# Reading the interface between a minibinder and CbpM

The starting design is a 92-residue minibinder that rests three helices and a loop against the chaperone modulator CbpM from Kordiimonas. All structures and binding changes here are a computational model's predictions, not experimental observations.

Target sequence: MSTIKESDVVARIDSLTVERLDLYISHGWVAPDLETPPSVPHEAEGRQFADIDIARLQLIEQLREDMGLNEEAVPVVLALLDQVHGLRHQLRCLGQAVEQQPEDVRQRITALFDKRLR

Starting binder: MISELEFLKERLEFLAEVFAKNGDAALVAVVDTLLYLVEKLDEDEDGEDDEKSVLYMSDADFYALLRKGSKYRYREYKNGNNPAFKRFLKRR

In silico complex, binder last:
């Protein structure tokens, strides 16, 4: 929800540089939040990032710098992560929808899962 | 949804075998960690009152699990001590 300035992102991630951040953005491995309007032309109003982008950048830095993944392997990992996380999101949405149902509907859903296990 | 989870597990297992045959410990470490997380998603449908469940934790914490698990497995694979890496190599 909150956004974090580019300078703070680079400061938080020990090995990250602006040059590497630019590279990751150009590859599409991370996408900054571009909703911050430029209001003062000479100030270092950098790109803005969400909390999840910090975690993604930390992962990318570890993959490349600590584990030695080349540029061809990183997008494979990120694509697999996106598939797993997308499935996680779908499961969360389903769980929330079930929680919003009346008790009798929830019990019928639970009974259907029990029948499958039997 | 359940079939999609099973397809993803099968894909991850296949990739881990391919990467292990190629000797790419880093990719095996990542894929094995992803497989672990997928298995935890399957188990967490039964998990009760666990704020740390893989399904309900924050997105940032989920990414951190992948990051930490991958680094741990990578170091174990480089030392030749991770049974998951050996398991993938035993498949012909």
């Amino acid at each position: 929800m909150s956004t974090i300035k580019e300078s703070d992102v680079v400061a938080r991630i020990d090995s990250l540089t602006v040059e590497r951040l630019d590279l990751y953005i150009s590859h599409g491995w991370v996408a900054p939040d571009l909703e911050t309007p430029p209001s003062v032309p000479h100030e270092a109003e950098g790109r803005q990032f969400a909390d999840i982008d910090i975690a993604r950048l930390q992962l990318i830095e570890q993959l490349r710098e600590d584990m030695g993944l080349n540029e061809e392997a990183v997008p494979v990992v990120l694509a697999l992560l996106d598939q797993v996380h997308g499935l996680r999101h779908q499961l969360r949405c389903l769980g929330q929808a079930v929680e919003q149902q009346p008790e009798d509907v929830r019990q019928r859903i639970t009974a259907l899962f029990d029948k499958r296990l039997r | 949804m359940i079939s999609e989870l099973e397809f993803l597990k099968e894909r991850l297992e296949f990739l881990a075998e391919v990467f292990a045959k190629n000797g790419d410990a880093a990719l095996v470490a990542v894929v094995d960690t992803l497989l672990y997380l997928v298995e935890k998603l399957d188990e967490d449908e039964d998990g009760e009152d666990d704020e740390k469940s893989v399904l309900y934790m924050s997105d940032a914490d989920f990414y951190a699990l992948l990051r930490k698990g991958s680094k741990y497995r990578y170091r174990e694979y480089k030392n030749g001590n991770n049974p998951a890496f050996k398991r993938f190599l035993k498949r012909r």

Binder helices 1 and 2 cover a hydrophobic stretch of the target that includes Val77, Leu80, Val84 and Leu87. The binder's loop runs past target Arg88 and Arg92, and helix 3 reaches from there toward target Ile52, Leu59 and Met67. Each candidate makes replacements in the current lead, the best binder so far, and is compared with it. The starting design is the first lead.

## The hydrophobic face and the arginine pair

What does Leu34→Glu + Tyr63→Leu + Ser70→Asp do?

Result: Computed binding goes down sharply, and no reliable complex is predicted. In the lead, binder Leu34 lies against target Leu80 and Val84, Tyr63 spans target Ile52, Ala55, Arg56, Leu81 and His85, and Ser70 touches target Met67. Placing acids beside hydrophobic residues while removing a broad ring is probably costly, though the effects cannot be separated.

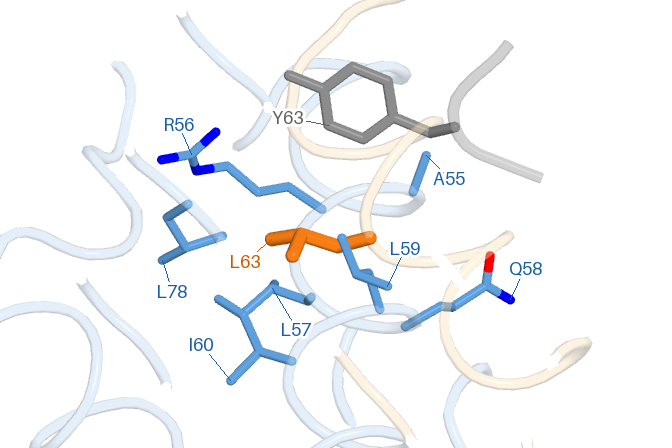
Tyr63→Leu, overlaid on the lead's pose near target Ala55, Arg56 and Leu59, with the old side chain gray, the new one orange and target residues blue. Only one of the repeated predictions is pictured each time, with dashes for its possible hydrogen bonds; the discussion ignores those that don't recur across predictions.

How does Leu55→Glu + Asp59→Arg + Phe62→Tyr fare?

Result: It is predicted to bind much worse, with no dependable pose. Binder Asp59 normally forms salt bridges with target Arg88 and Arg92, so an arginine there would presumably be repelled. The candidate also makes the binder's Leu55, beside target Leu91, acidic and adds a hydroxyl to Phe62, beside target Val84.

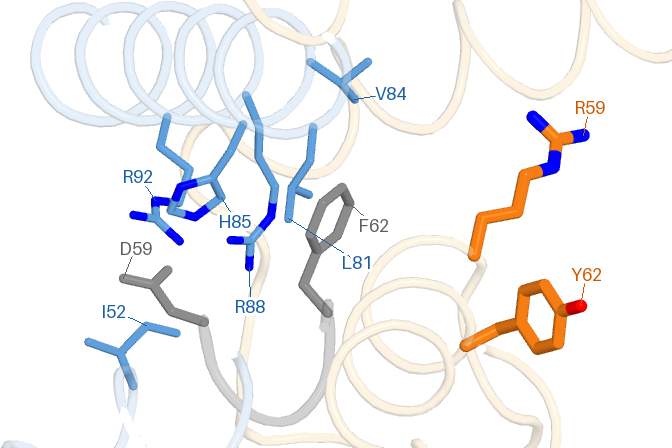
Phe62→Tyr and Asp59→Arg, overlaid on the lead's pose near target His85, Arg88 and Arg92.

## Side chains along helices 1 and 2

What follows from Met1→Tyr + Leu5→Val + Leu12→Ile?

Result: The combination is predicted to be very damaging. Binder Tyr1 keeps target Leu91 but trades Leu87 and Gln90 for Leu94, while Val5 still meets target Leu87. Ile12 only grazes target Leu80, perhaps because branching near the backbone changes its reach. Binder Asp59 also loses its salt bridge to target Arg92.

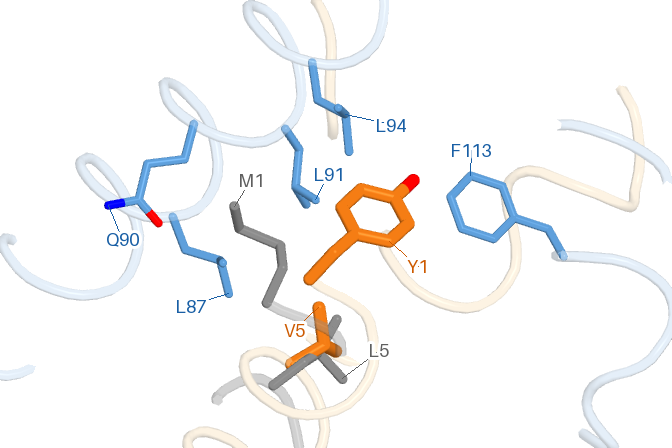
Met1→Tyr and Leu5→Val beside target Leu87, Gln90, Leu91 and Leu94.

What about Val30→Tyr + Leu41→Arg + Phe62→Trp?

Result: These are predicted to be tolerated, leaving the lead unchanged. Binder Tyr30 adds contact with target Leu59 and Leu63 and a hydrogen bond to the target's Val77 backbone. Trp62 keeps the old ring's partners and adds target Leu81, which binder Leu66 loses. Arg41 brings positive charge close to target Arg88, possibly offsetting any gains.

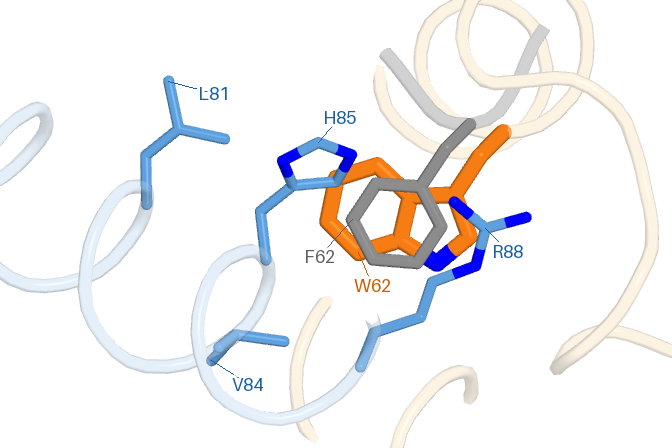
Phe62→Trp among target Leu81, Val84, His85 and Arg88.

What is the effect of Ile2→Leu + Leu5→Ile + Leu41→Ile?

Result: Computed binding stays about level, and the lead stays too. Binder position 2 has no steady partner either way, Ile5 still touches target Leu87, and Ile41 still touches target Arg88. These positions appear to accept a different shape of the same size.

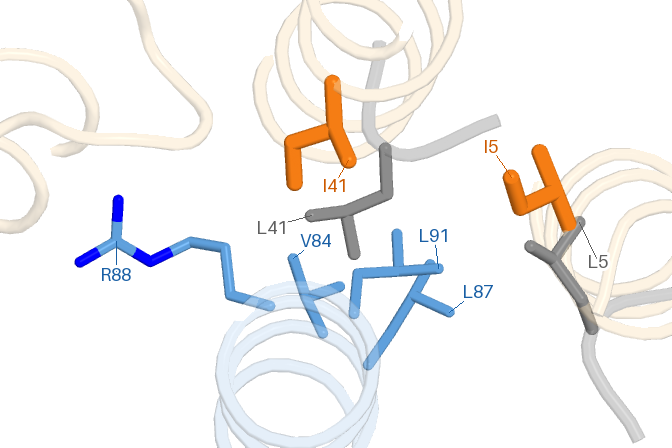
Leu41→Ile and Leu5→Ile near target Val84, Leu87, Arg88 and Leu91.

## The loop and its neighbouring helices

How does the complex respond to Met57→Ile + Arg67→His?

Result: The pair is predicted to impair binding severely, and the binder's placement becomes uncertain. Binder Arg67 lies along target Gln58, Leu59 and Gln62, a span that the shorter histidine may not cover. Met57 bonds to target Arg88 through its backbone, which isoleucine could also do, so the contacts leave its role unclear.

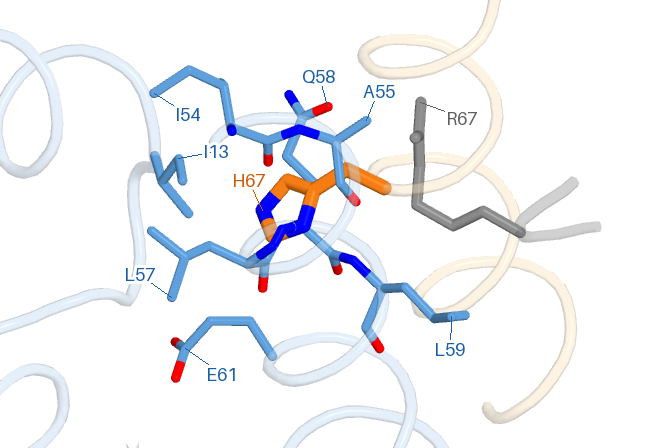
Arg67→His, overlaid on the lead's pose near target Ala55, Gln58 and Leu59.

Where does Leu27→Met + Leu34→Tyr take the design?

Result: Computed binding goes down. Binder Met27 adds contact with target Val77, and Tyr34 hydrogen-bonds to the target backbone at Val77 and Leu81. However, binder Leu8 and Val38 both lose target Val84, and the backbone bond from binder Leu55 moves from target Arg88 to Arg92. The larger side chains may gain their contacts by displacing their neighbours.

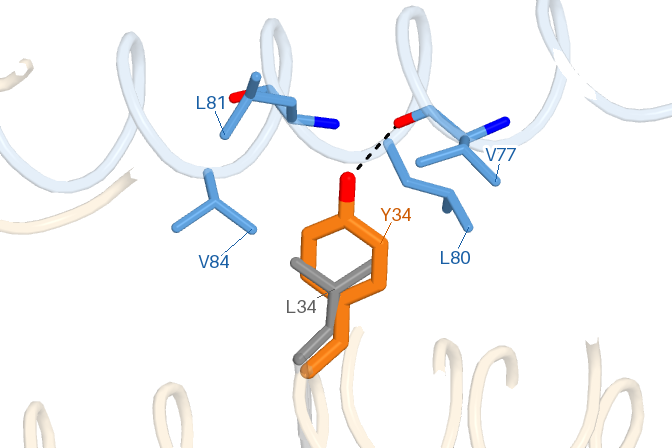
Leu34→Tyr beside target Val77, Leu80, Leu81 and Val84.

What happens with Met1→Leu + Tyr56→Glu?

Result: This candidate is predicted to bind worse. Binder Leu1 holds target Leu91 but lets go of Leu87 and Gln90. Tyr56 had rested against target Arg92, whereas Glu56 only brushes target Arg88. An acid near arginines looks attractive, but no salt bridge forms to make up for the ring.

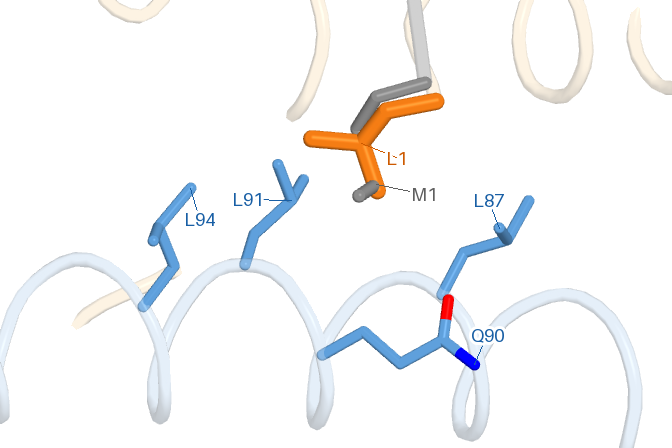
Met1→Leu near target Leu87, Gln90, Leu91 and Leu94.

What comes of Leu12→Val + Leu55→Ser?

Result: Together they are predicted to be very harmful. Binder Val12, like isoleucine earlier, scarcely reaches target Leu80. Ser55 gives up leucine's packing against target Arg88, Leu91 and Arg92, leaving only a backbone hydrogen bond, now to Arg92. Lost hydrophobic coverage is a likely cause.

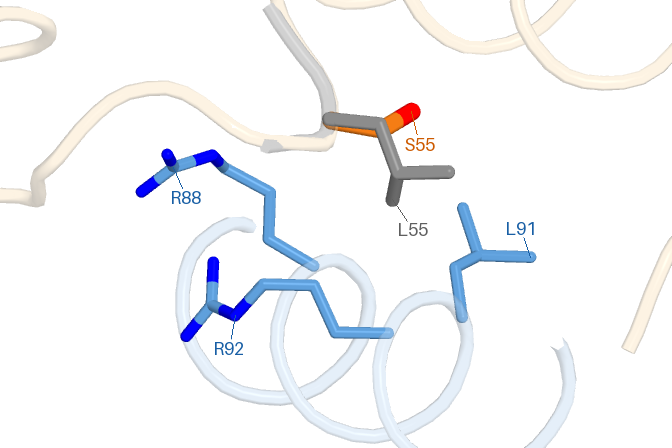
Leu55→Ser beside target Arg88, Leu91 and Arg92.

## Helix 3 and the surface around target His85

How does Leu41→Met + Tyr63→Glu + Arg73→His compare with the lead?

Result: It is predicted to bind far worse, without a trustworthy pose. Binder Arg73 has no steady partner, and position 41 has accepted other side chains beside target Arg88. Suspicion therefore falls on Glu63, which puts a charge where a ring covered target Ile52, Ala55 and Leu81, although it is not tested alone.

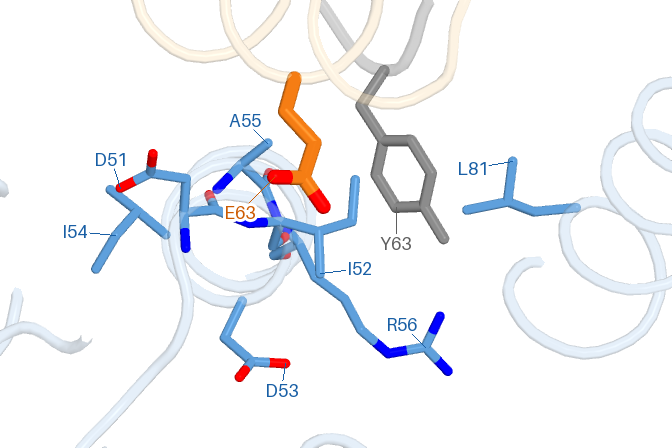
Tyr63→Glu, overlaid on the lead's pose near target Ile52, Ala55, Arg56 and Leu81.

What does Leu15→Lys + Leu41→Glu + Phe62→Asn bring?

Result: Computed binding goes down steeply, and no convincing complex emerges. Binder Leu15 had covered target Leu80, Leu41 had touched target Arg88, and Phe62 had lain across target Val84, His85 and Arg88. Making them all polar probably removes too much hydrophobic surface, even though Glu41 suits the nearby charge.

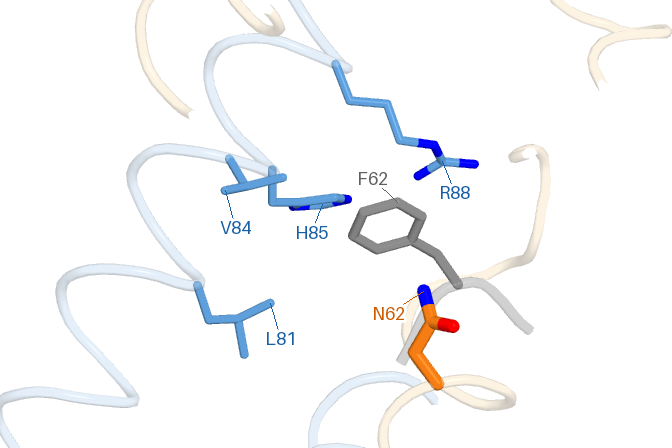
Phe62→Asn, overlaid on the lead's pose among target Val84, His85 and Arg88.

And Leu55→Phe + Asp59→Tyr?

Result: These are predicted to be highly damaging, leaving the pose unresolved. Tyrosine cannot reproduce binder Asp59's salt bridges with target Arg88 and Arg92, and Phe55 may fit poorly in leucine's place beside target Leu91. Either could be responsible.

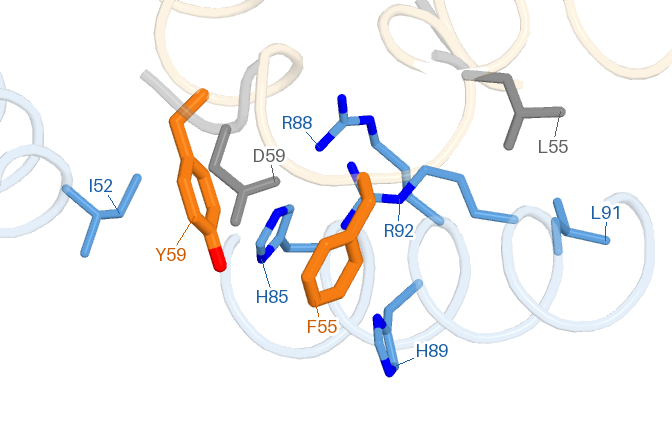
Asp59→Tyr and Leu55→Phe, overlaid on the lead's pose near target His85, Arg88, Leu91 and Arg92.

## Helix 2 and the edges of the site

What changes with Ala26→Pro + Leu41→Ile + Ser70→Ala?

Result: The set is predicted to be harmless but no better, so it is not kept. Binder Pro26 and Ala70 both retain target Met67, Pro26 adds target Leu69, and Ile41 again meets target Arg88. Binder Lys71 loses its salt bridge to target Asp66, hinting that this pairing is dispensable.

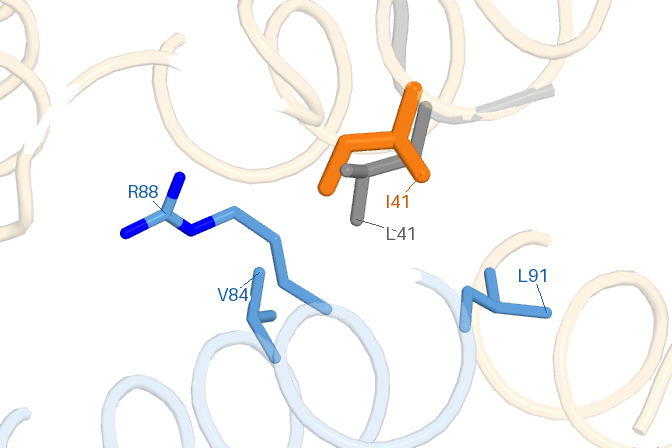
Leu41→Ile near target Val84, Arg88 and Leu91.

How does the binder take Leu34→Ile + Lys71→Pro?

Result: The pair is predicted to impair binding greatly, with no reliable placement. Isoleucine may not match binder Leu34's fit against target Leu80 and Val84. Pro71 removes the side chain that met target Gln62 and Asp66 and, perhaps more importantly, could distort helix 3, since proline lacks a backbone NH.

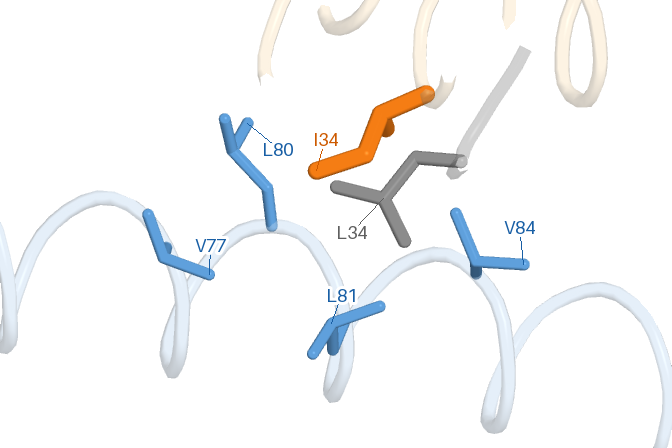
Leu34→Ile, overlaid on the lead's pose beside target Leu80, Leu81 and Val84.

What does Val30→Asn + Ala60→Val do?

Result: Computed binding goes up, and this candidate becomes the current lead. Binder Ala60 had only skimmed target Ile52 and Ala55, while the larger Val60 settles against target Asp51. Asn30 keeps valine's contact with target Val77, binder Leu34 gains target Leu81, and the Lys71 salt bridge disappears again. Closer packing may help, but the contacts do not explain what asparagine contributes.

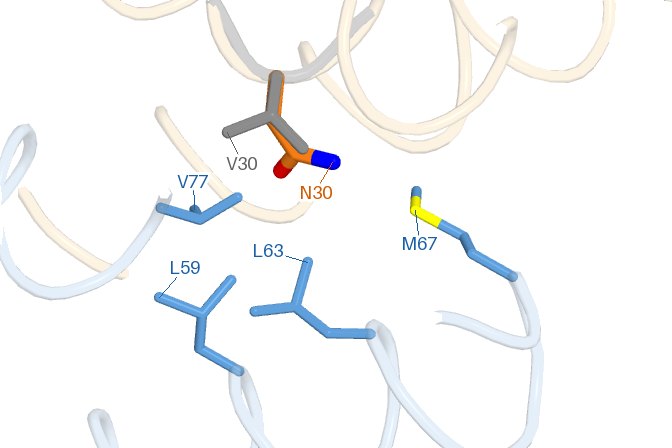
Val30→Asn near target Leu59, Leu63, Met67 and Val77.

Building on Asn30 and Val60, how does Glu6→Lys + Glu45→Phe + Asp46→Ile fare?

Result: It is predicted to improve binding and takes over as the current lead. None of the old side chains had a steady target partner, and neither does Lys6. Binder Phe45 now nestles against target Leu91, Leu94 and Phe113, while Ile46 meets target Phe113, Asp114 and Leu117. Binder Ile2 also gains target Phe113. Extending the hydrophobic interface plausibly explains the improvement, though no replacement is isolated.

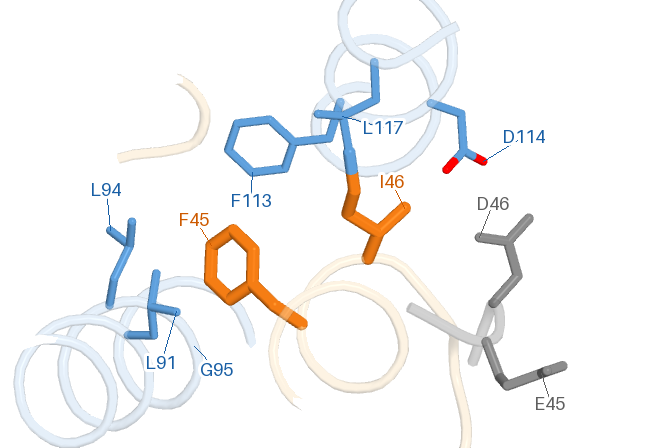
Glu45→Phe and Asp46→Ile near target Leu91, Leu94, Phe113 and Leu117, with the earlier binder overlaid on this candidate's pose.

## What CbpM wants from a binder

The best design overall carries Glu6→Lys + Val30→Asn + Glu45→Phe + Asp46→Ile + Ala60→Val. It is predicted to bind better than the start, with a confidently modelled interface.

Final binder: MISELKFLKERLEFLAEVFAKNGDAALVANVDTLLYLVEKLDEDFIGEDDEKSVLYMSDVDFYALLRKGSKYRYREYKNGNNPAFKRFLKRR

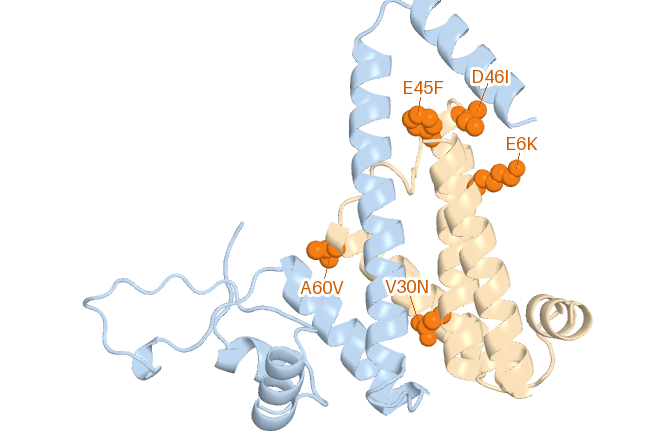
The whole final complex, with the target pale blue, the binder pale orange and side chains that differ from the start as orange spheres.

Because replacements came in groups, the lessons for single positions are inferences. The predictions favor leucines at binder positions 12, 15 and 34 over the target's Leu80 region, and at 55 beside target Leu91. They favor Asp59 facing target Arg88 and Arg92, Phe or Trp at 62 against target His85, Tyr63 across target Ile52 and Leu81, and the long Arg67 along target Gln58 and Leu59.

The predicted gains come with hydrophobic side chains at the edges: binder Val60 by target Asp51 and Ile52, and Phe45 and Ile46 around target Phe113. Binder positions 26, 30 and 41 allow some variety.

The predictions argue against putting charges on the hydrophobic face, reshaping the central leucines, giving up the acid at binder position 59, and placing proline at 71 in helix 3. They favor keeping the central fit intact while covering the hydrophobic target surface beside it.